Designing a minibinder against a putative pre-16S rRNA nuclease

The site on this target, a putative pre-16S rRNA nuclease from a Candidatus Saccharibacteria bacterium, posed a problem of mixed chemistry. Its strands, loop and helices presented nonpolar side chains beside charges and backbone groups, which are costly to bury without a partner. All binding effects and structures described here were computed, not measured.

Target sequence: MTQREYILGIDYGAQRVGVAVAHEVARLPRPLQTLKNDGSLMQQLEVLVNQESVARIVVGVPRNMDGSSSEQSSACEAFANELGGRVDVPVQTFDETLSSVEAEAALKRIGKPYSKPDIDAMAASLILERYITEGANA

Starting binder, 64 residues: DDEREKYKKLIKEYKKEYKEEFKKYYKKLKKEDDDEDREELRELMIELYEEFIRKLIKIVKKLQ

Computed backbone of the complex, before any changes:
Amino acid sequence: MTQREYILGIDYGAQRVGVAVAHEVARLPRPLQTLKNDGSLMQQLEVLVNQESVARIVVGVPRNMDGSSSEQSSACEAFANELGGRVDVPVQTFDETLSSVEAEAALKRIGKPYSKPDIDAMAASLILERYITEGANA
Amino acid sequence: DDEREKYKKLIKEYKKEYKEEFKKYYKKLKKEDDDEDREELRELMIELYEEFIRKLIKIVKKLQ
Repeated sequence: MTQREYILGIDYGAQRVGVAVAHEVARLPRPLQTLKNDGSLMQQLEVLVNQESVARIVVGVPRNMDGSSSEQSSACEAFANELGGRVDVPVQTFDETLSSVEAEAALKRIGKPYSKPDIDAMAASLILERYITEGANA
Repeated sequence: DDEREKYKKLIKEYKKEYKEEFKKYYKKLKKEDDDEDREELRELMIELYEEFIRKLIKIVKKLQ
């Protein structure tokens, strides 16, 4: 339980926050859960970091002219900074470089008015998959 | 050398297999409204993940 073997991935949204994990050695992500973006969010994330044996956190930041807004990018960065002050593991942002396929998937998720909580975590899992792939190249 | 390429290919095949099995469960979960049935699906998905990471960890260690 004290070994930190997972990366926590976060897809931050105005109403819901998708969460996923990826095992550091296996480098395989999976969705974990979706949280409400309310006053208990930071406390719930602190609990998850401990429960899931998290070594570090990656927060996705959307950055393209078609799907991004300065408000959303700023909100993701502010969230990551606040979270970094609350947890004892590194928190970093990951700029999403969206291909046409990945952009389509992200836009479909953003445009949905409602989804079941288990389903929303999938976007965070995709962020982790890209982070892992680009980290090997970077 | 040939053995290292075999293991790298096996890692890719296991990750692909996991993703395909995951998609099947994910589609079922999207359609299921019963709380007990949804929880059963989540447990099966966690078991699936744990099975595949155990296999992947063993193979990754052989590349070291």

On the binder's first helix, Lys15 and Tyr18 lay against target Leu28, while Phe22 and Tyr26 covered target Met122. The second helix ran along the target from His23 to Arg30. Each mutant was made from, and compared with, the best binder so far, called the parent sequence.

For the K19R, K30Y, L56V mutant, the interface was predicted to be weaker. Binder Arg19 kept the salt bridge to target Glu129. Binder Tyr30 traded a backbone hydrogen bond with target Lys116 for packing against target Lys112, Pro113 and Tyr114, and binder Val56 touched target Ala26 but no longer Leu28. The cost could not be assigned to any one change.

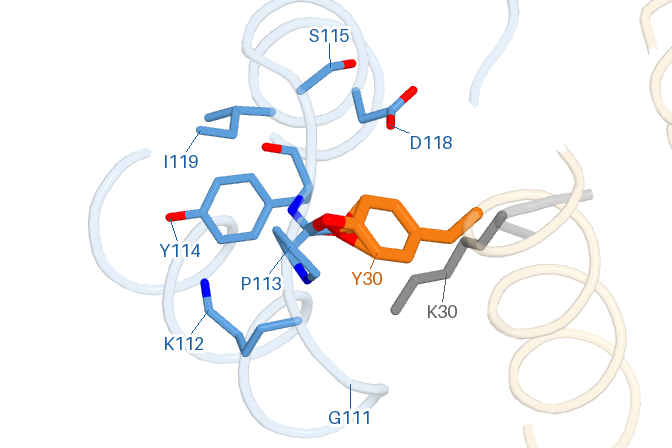
K30Y beside target Lys112, Pro113 and Tyr114, with the old side chain gray, the new one orange and target residues blue. Only one of the repeated predictions is pictured each time, with dashes for its possible hydrogen bonds; the text follows the consensus of the predictions, so the two can differ.

Our calculations indicated that K15S with I57L strongly disfavored complex formation. Binder Lys15 had hydrogen-bonded to the backbone of target Arg27, and binder Ile57 had rested on target His23 and Val25. Serine may have been too short to replace lysine, but no reliable bound structure emerged to show new contacts.

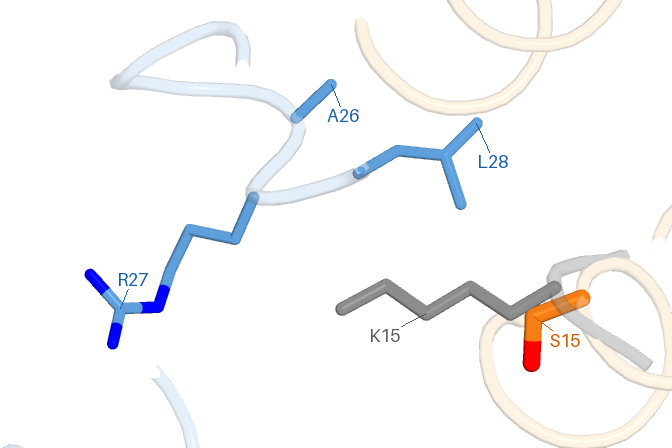
K15S overlaid on the parent pose, near target Ala26, Arg27 and Leu28.

The Y26F, Y49F mutant was expected to bind far worse. Both mutations removed a hydroxyl, and the binder could not be placed with confidence. Binder Tyr26 had only packed against target Met122, whereas binder Tyr49 had hydrogen-bonded to the target backbone at His23 and Leu28, making its hydroxyl the likelier loss.

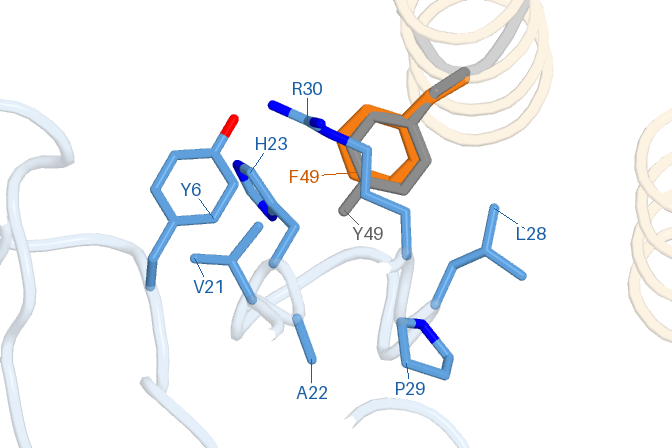
Y49F overlaid on the parent pose, near target His23, Leu28 and Arg30.

For the L29Y, R42A mutant, predicted binding was much weaker, with no dependable pose. Both binder positions had met target Asp118, Leu29 through packing and Arg42 through a salt bridge. The pair plausibly crowded that carboxylate while removing a countercharge.

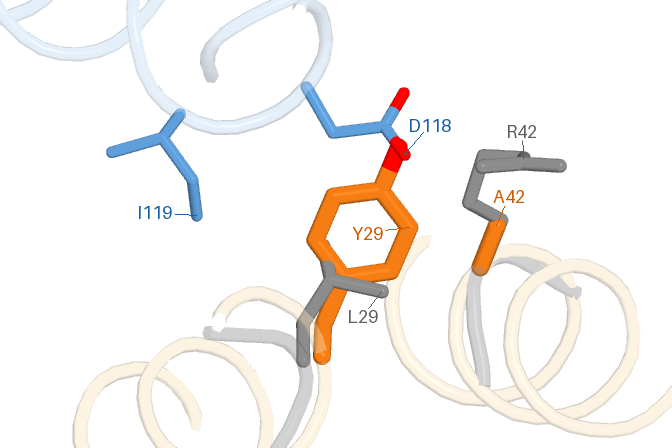
L29Y and R42A overlaid on the parent pose, near target Asp118 and Ile119.

Our calculations indicated that Y26F, Y49D and V60I together strongly disfavored the complex, leaving its geometry uncertain. Unlike binder Tyr49, aspartate could neither cover target Leu28 and Arg30 with a ring nor, when ionized, donate a hydrogen bond. Enlarging binder Val60 against target Val25 may also have mattered.

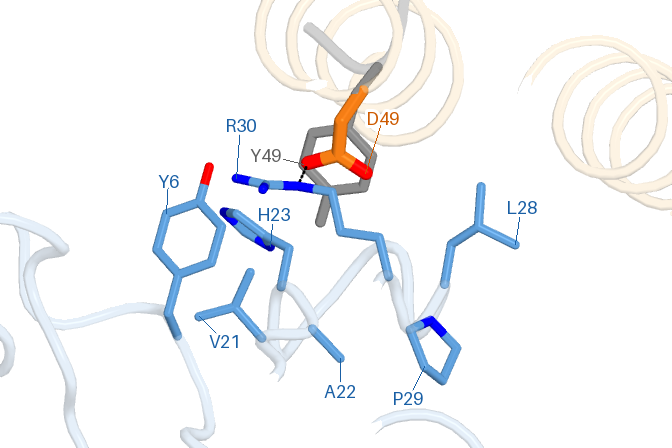
Y49D among target His23, Leu28, Pro29 and Arg30.

The Y26H, L29F, L56V mutant was predicted to bind far worse. It altered the binder's packing against target Met122, Asp118 and the Ala26 and Leu28 pair, respectively. Without a trustworthy complex, the effects of a more polar ring, added bulk and a shorter branch could not be separated.

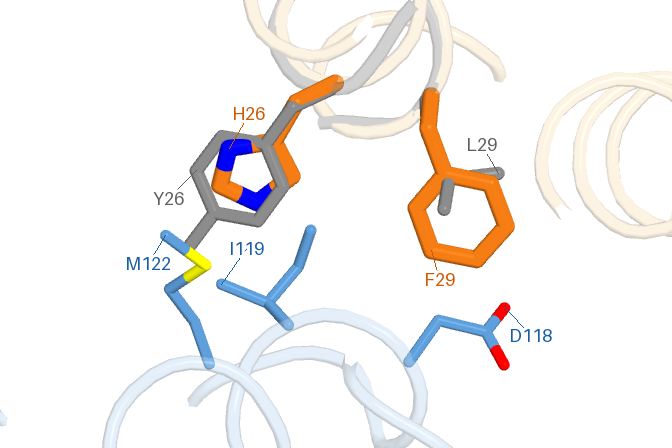
Y26H and L29F overlaid on the parent pose, near target Asp118, Ile119 and Met122.

For the Y18F, Y49E mutant, the computed interface was far poorer and its arrangement unresolved. Both binder tyrosines had touched target Leu28. Phenylalanine preserved a ring, so suspicion fell on glutamate, which reaches farther than aspartate but is an equally poor partner for backbone carbonyls.

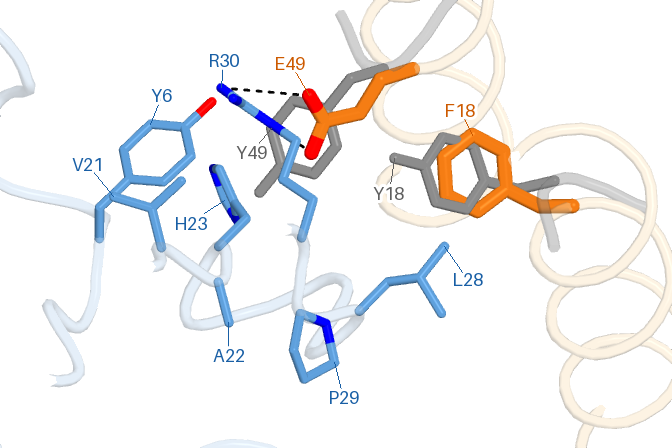
Y49E and Y18F near target His23, Leu28, Pro29 and Arg30.

Our calculations indicated that I53Y with V60Y strongly disfavored association. Binder Ile53 had fitted against target His23, Ala26 and Leu28, and binder Val60 against target Val25. Two large rings may have held the helix away from the target loop, although no credible pose was available to confirm this.

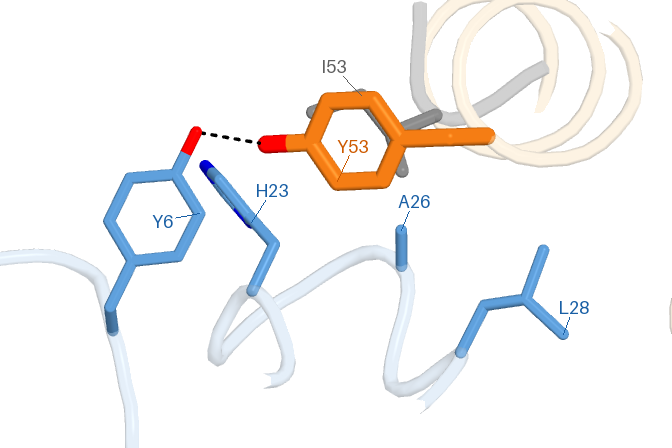
I53Y beside target Tyr6, His23, Ala26 and Leu28.

The K19R, E32R, L56T mutant was expected to bind far worse, and it found no settled position. Arginine at binder position 19 had earlier preserved its salt bridge. Likelier problems were the charge reversal at binder Glu32, formerly joined to target Lys116 by a backbone hydrogen bond, and threonine's hydroxyl facing nonpolar target Ala26 and Leu28.

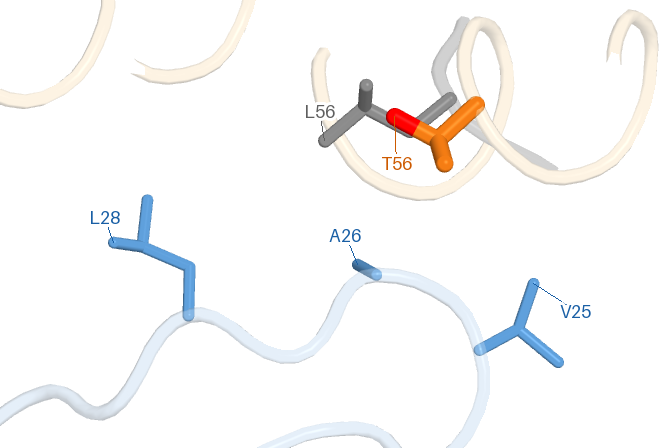
L56T beside target Val25, Ala26 and Leu28.

For the Y26W, I53W mutant, modelled binding was much weaker, with no reliable placement. Tryptophan replaced both the binder ring on target Met122 and the compact isoleucine beside target His23 and Ala26. As with I53Y, crowding was a reasonable inference, though either mutation could have caused it.

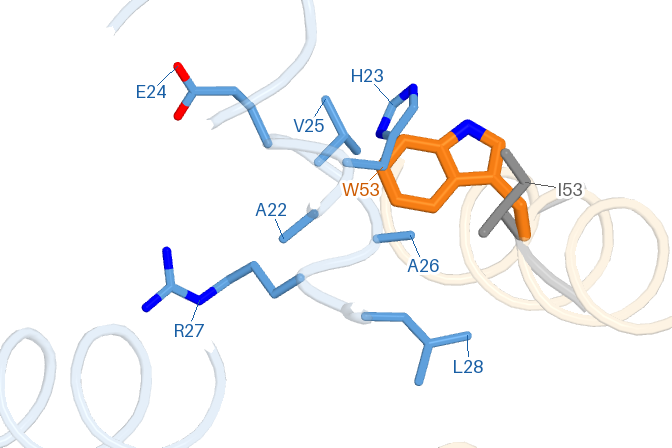
I53W overlaid on the parent pose, near target His23, Ala26 and Leu28.

Our calculations indicated that L29E, E32N and I57Q strongly disfavored complex formation, and the new contacts could not be determined. Binder Glu29 may have repelled target Asp118, where leucine had packed, while binder Gln57 offered a polar amide where isoleucine had covered target His23 and Val25.

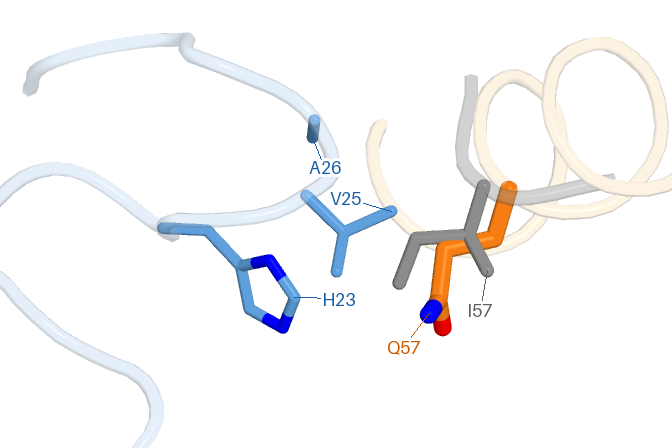
I57Q overlaid on the parent pose, near target His23, Val25 and Ala26.

The K30L, L56I mutant was predicted to bind better, and it became the parent sequence. Binder Leu30 gave up the backbone hydrogen bond to target Lys116 and leaned on target Tyr114. Nearby, binder Tyr26 gained packing against target Leu107 and a hydrogen bond to the backbone of target Asp118. Binder Ile56 touched only target Ala26, as valine had, so losing the target Leu28 contact was evidently tolerable. The gain probably came from matching leucine to a nonpolar patch, but neither mutation was tested alone.

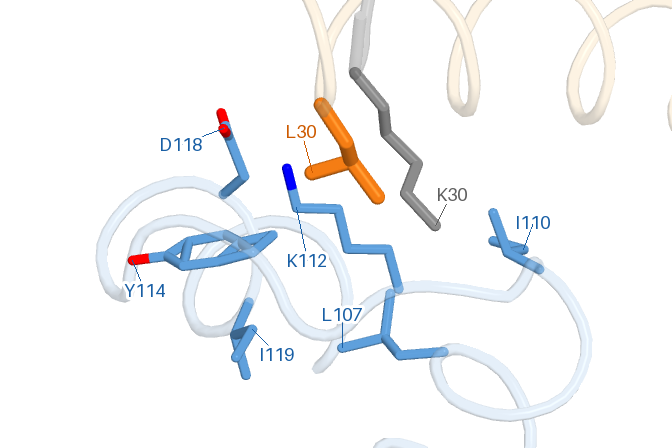
K30L among target Leu107, Ile110, Tyr114 and Ile119.

For the K16R, Y26F, Y49H mutant, the interface was predicted to be stronger, and all three mutations joined the parent sequence. Binder position 16 made no lasting target contact before or after. Binder Phe26 lost the hydrogen bond and the contact with target Leu107, but lay against target Asp118, Ile119 and Met122. Binder His49 kept its packing and the hydrogen bond to the target backbone at Leu28, though not at His23, and binder Tyr18 gained one to the backbone of target Pro29. Y26F had fared badly alongside Y49F, which suggested that position 49 needed a ring able to donate a hydrogen bond.

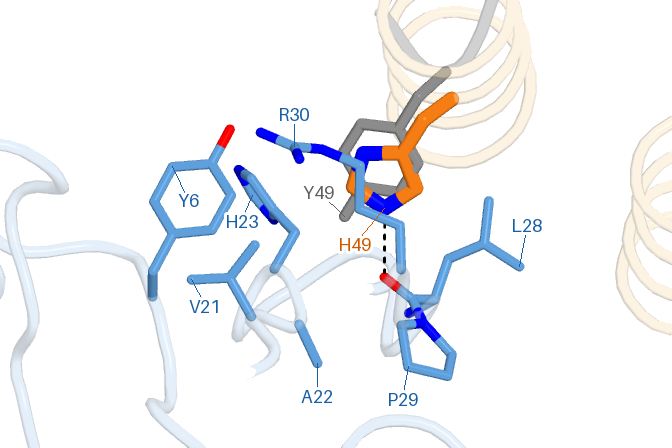
Y49H among target His23, Leu28, Pro29 and Arg30.

Our calculations indicated that Y18F, K31A and R54A were roughly neutral toward complex formation, so the parent sequence stayed. Binder Phe18 still covered target Leu28 but lost the bond to target Pro29, perhaps offset by a new hydrogen bond from binder His49 to target Arg30. Binder Lys31 had only grazed target Tyr114, and binder Arg54 had held no persistent contact.

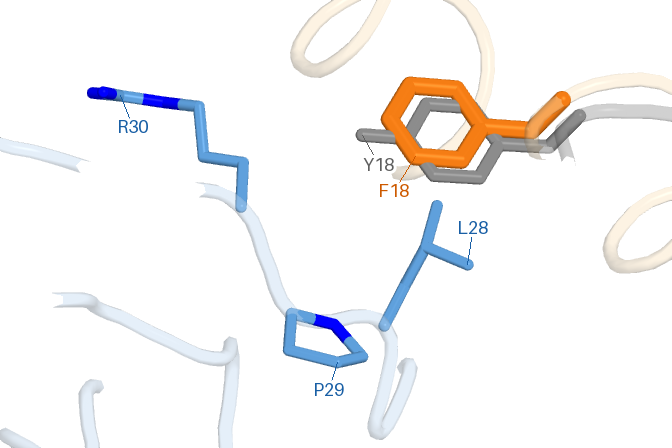
Y18F beside target Leu28, Pro29 and Arg30.

The D35G, R38S, I53V mutant was expected to bind about equally and was not carried forward. Binder Val53 kept contact with target His23 and Ala26 and added Leu28, consistent with a preference for compact side chains there. Binder Ser38 lost arginine's contact with target Tyr114, while binder position 35 had no stable target partner in either form.

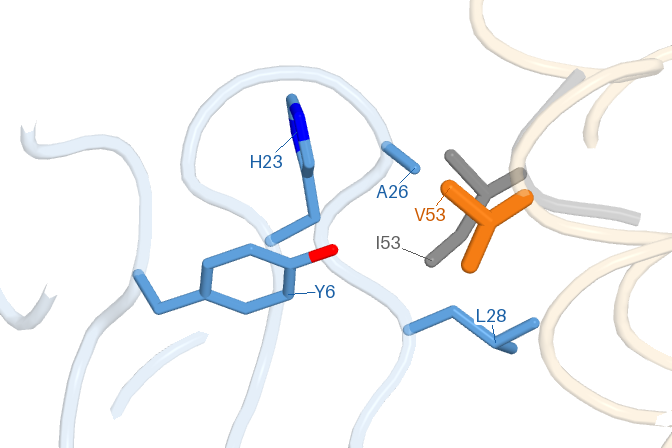
I53V beside target Tyr6, His23, Ala26 and Leu28.

For the Y18V, E32L, I56W mutant, predicted binding was far weaker, with no convincing pose. Valine removed the binder ring that had covered target Leu28, and tryptophan may have overfilled the space by target Ala26 and Leu28. Binder Glu32 had merely brushed target Tyr114, so its contacts explained little.

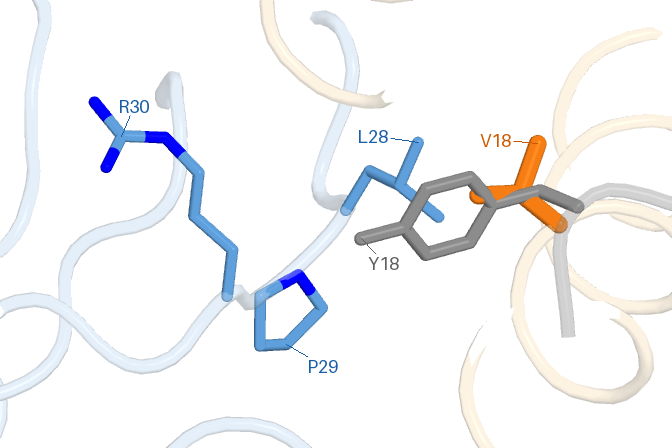
Y18V beside target Leu28, Pro29 and Arg30.

The best design overall carried K16R, Y26F, K30L, Y49H and L56I. It was predicted to bind far better than the starting binder, through a confidently modelled interface.

Final sequence: DDEREKYKKLIKEYKREYKEEFKKYFKKLLKEDDDEDREELRELMIELHEEFIRKIIKIVKKLQ

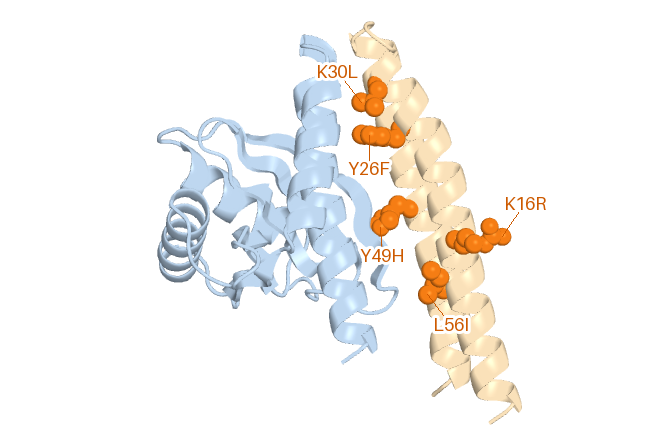
The whole final complex, with the target pale blue, the binder pale orange and side chains that differ from the start as orange spheres.

On the binder's first helix, the predictions favored rings at position 18 against target Leu28 and at 22 and 26 around target Met122, with leucines at 29 and 30 against target Asp118 and Ile119. Positive charges at binder positions 19 and 42 paired with target Glu129 and Asp118. On the second helix, they favored a hydrogen-bonding ring, histidine or tyrosine, at 49 beside the backbone of target Leu28, followed by branched aliphatic side chains at 53, 56, 57 and 60 along target His23, Val25, Ala26 and Leu28.

The predictions disfavored binders with phenylalanine or an acid at 49, large rings at 53, 56 or 60, polar groups at 56 or 57, a ring or an acid at 29, or much shorter side chains at 15, 18 or 42. Because every mutant combined mutations, each of these preferences remained an inference.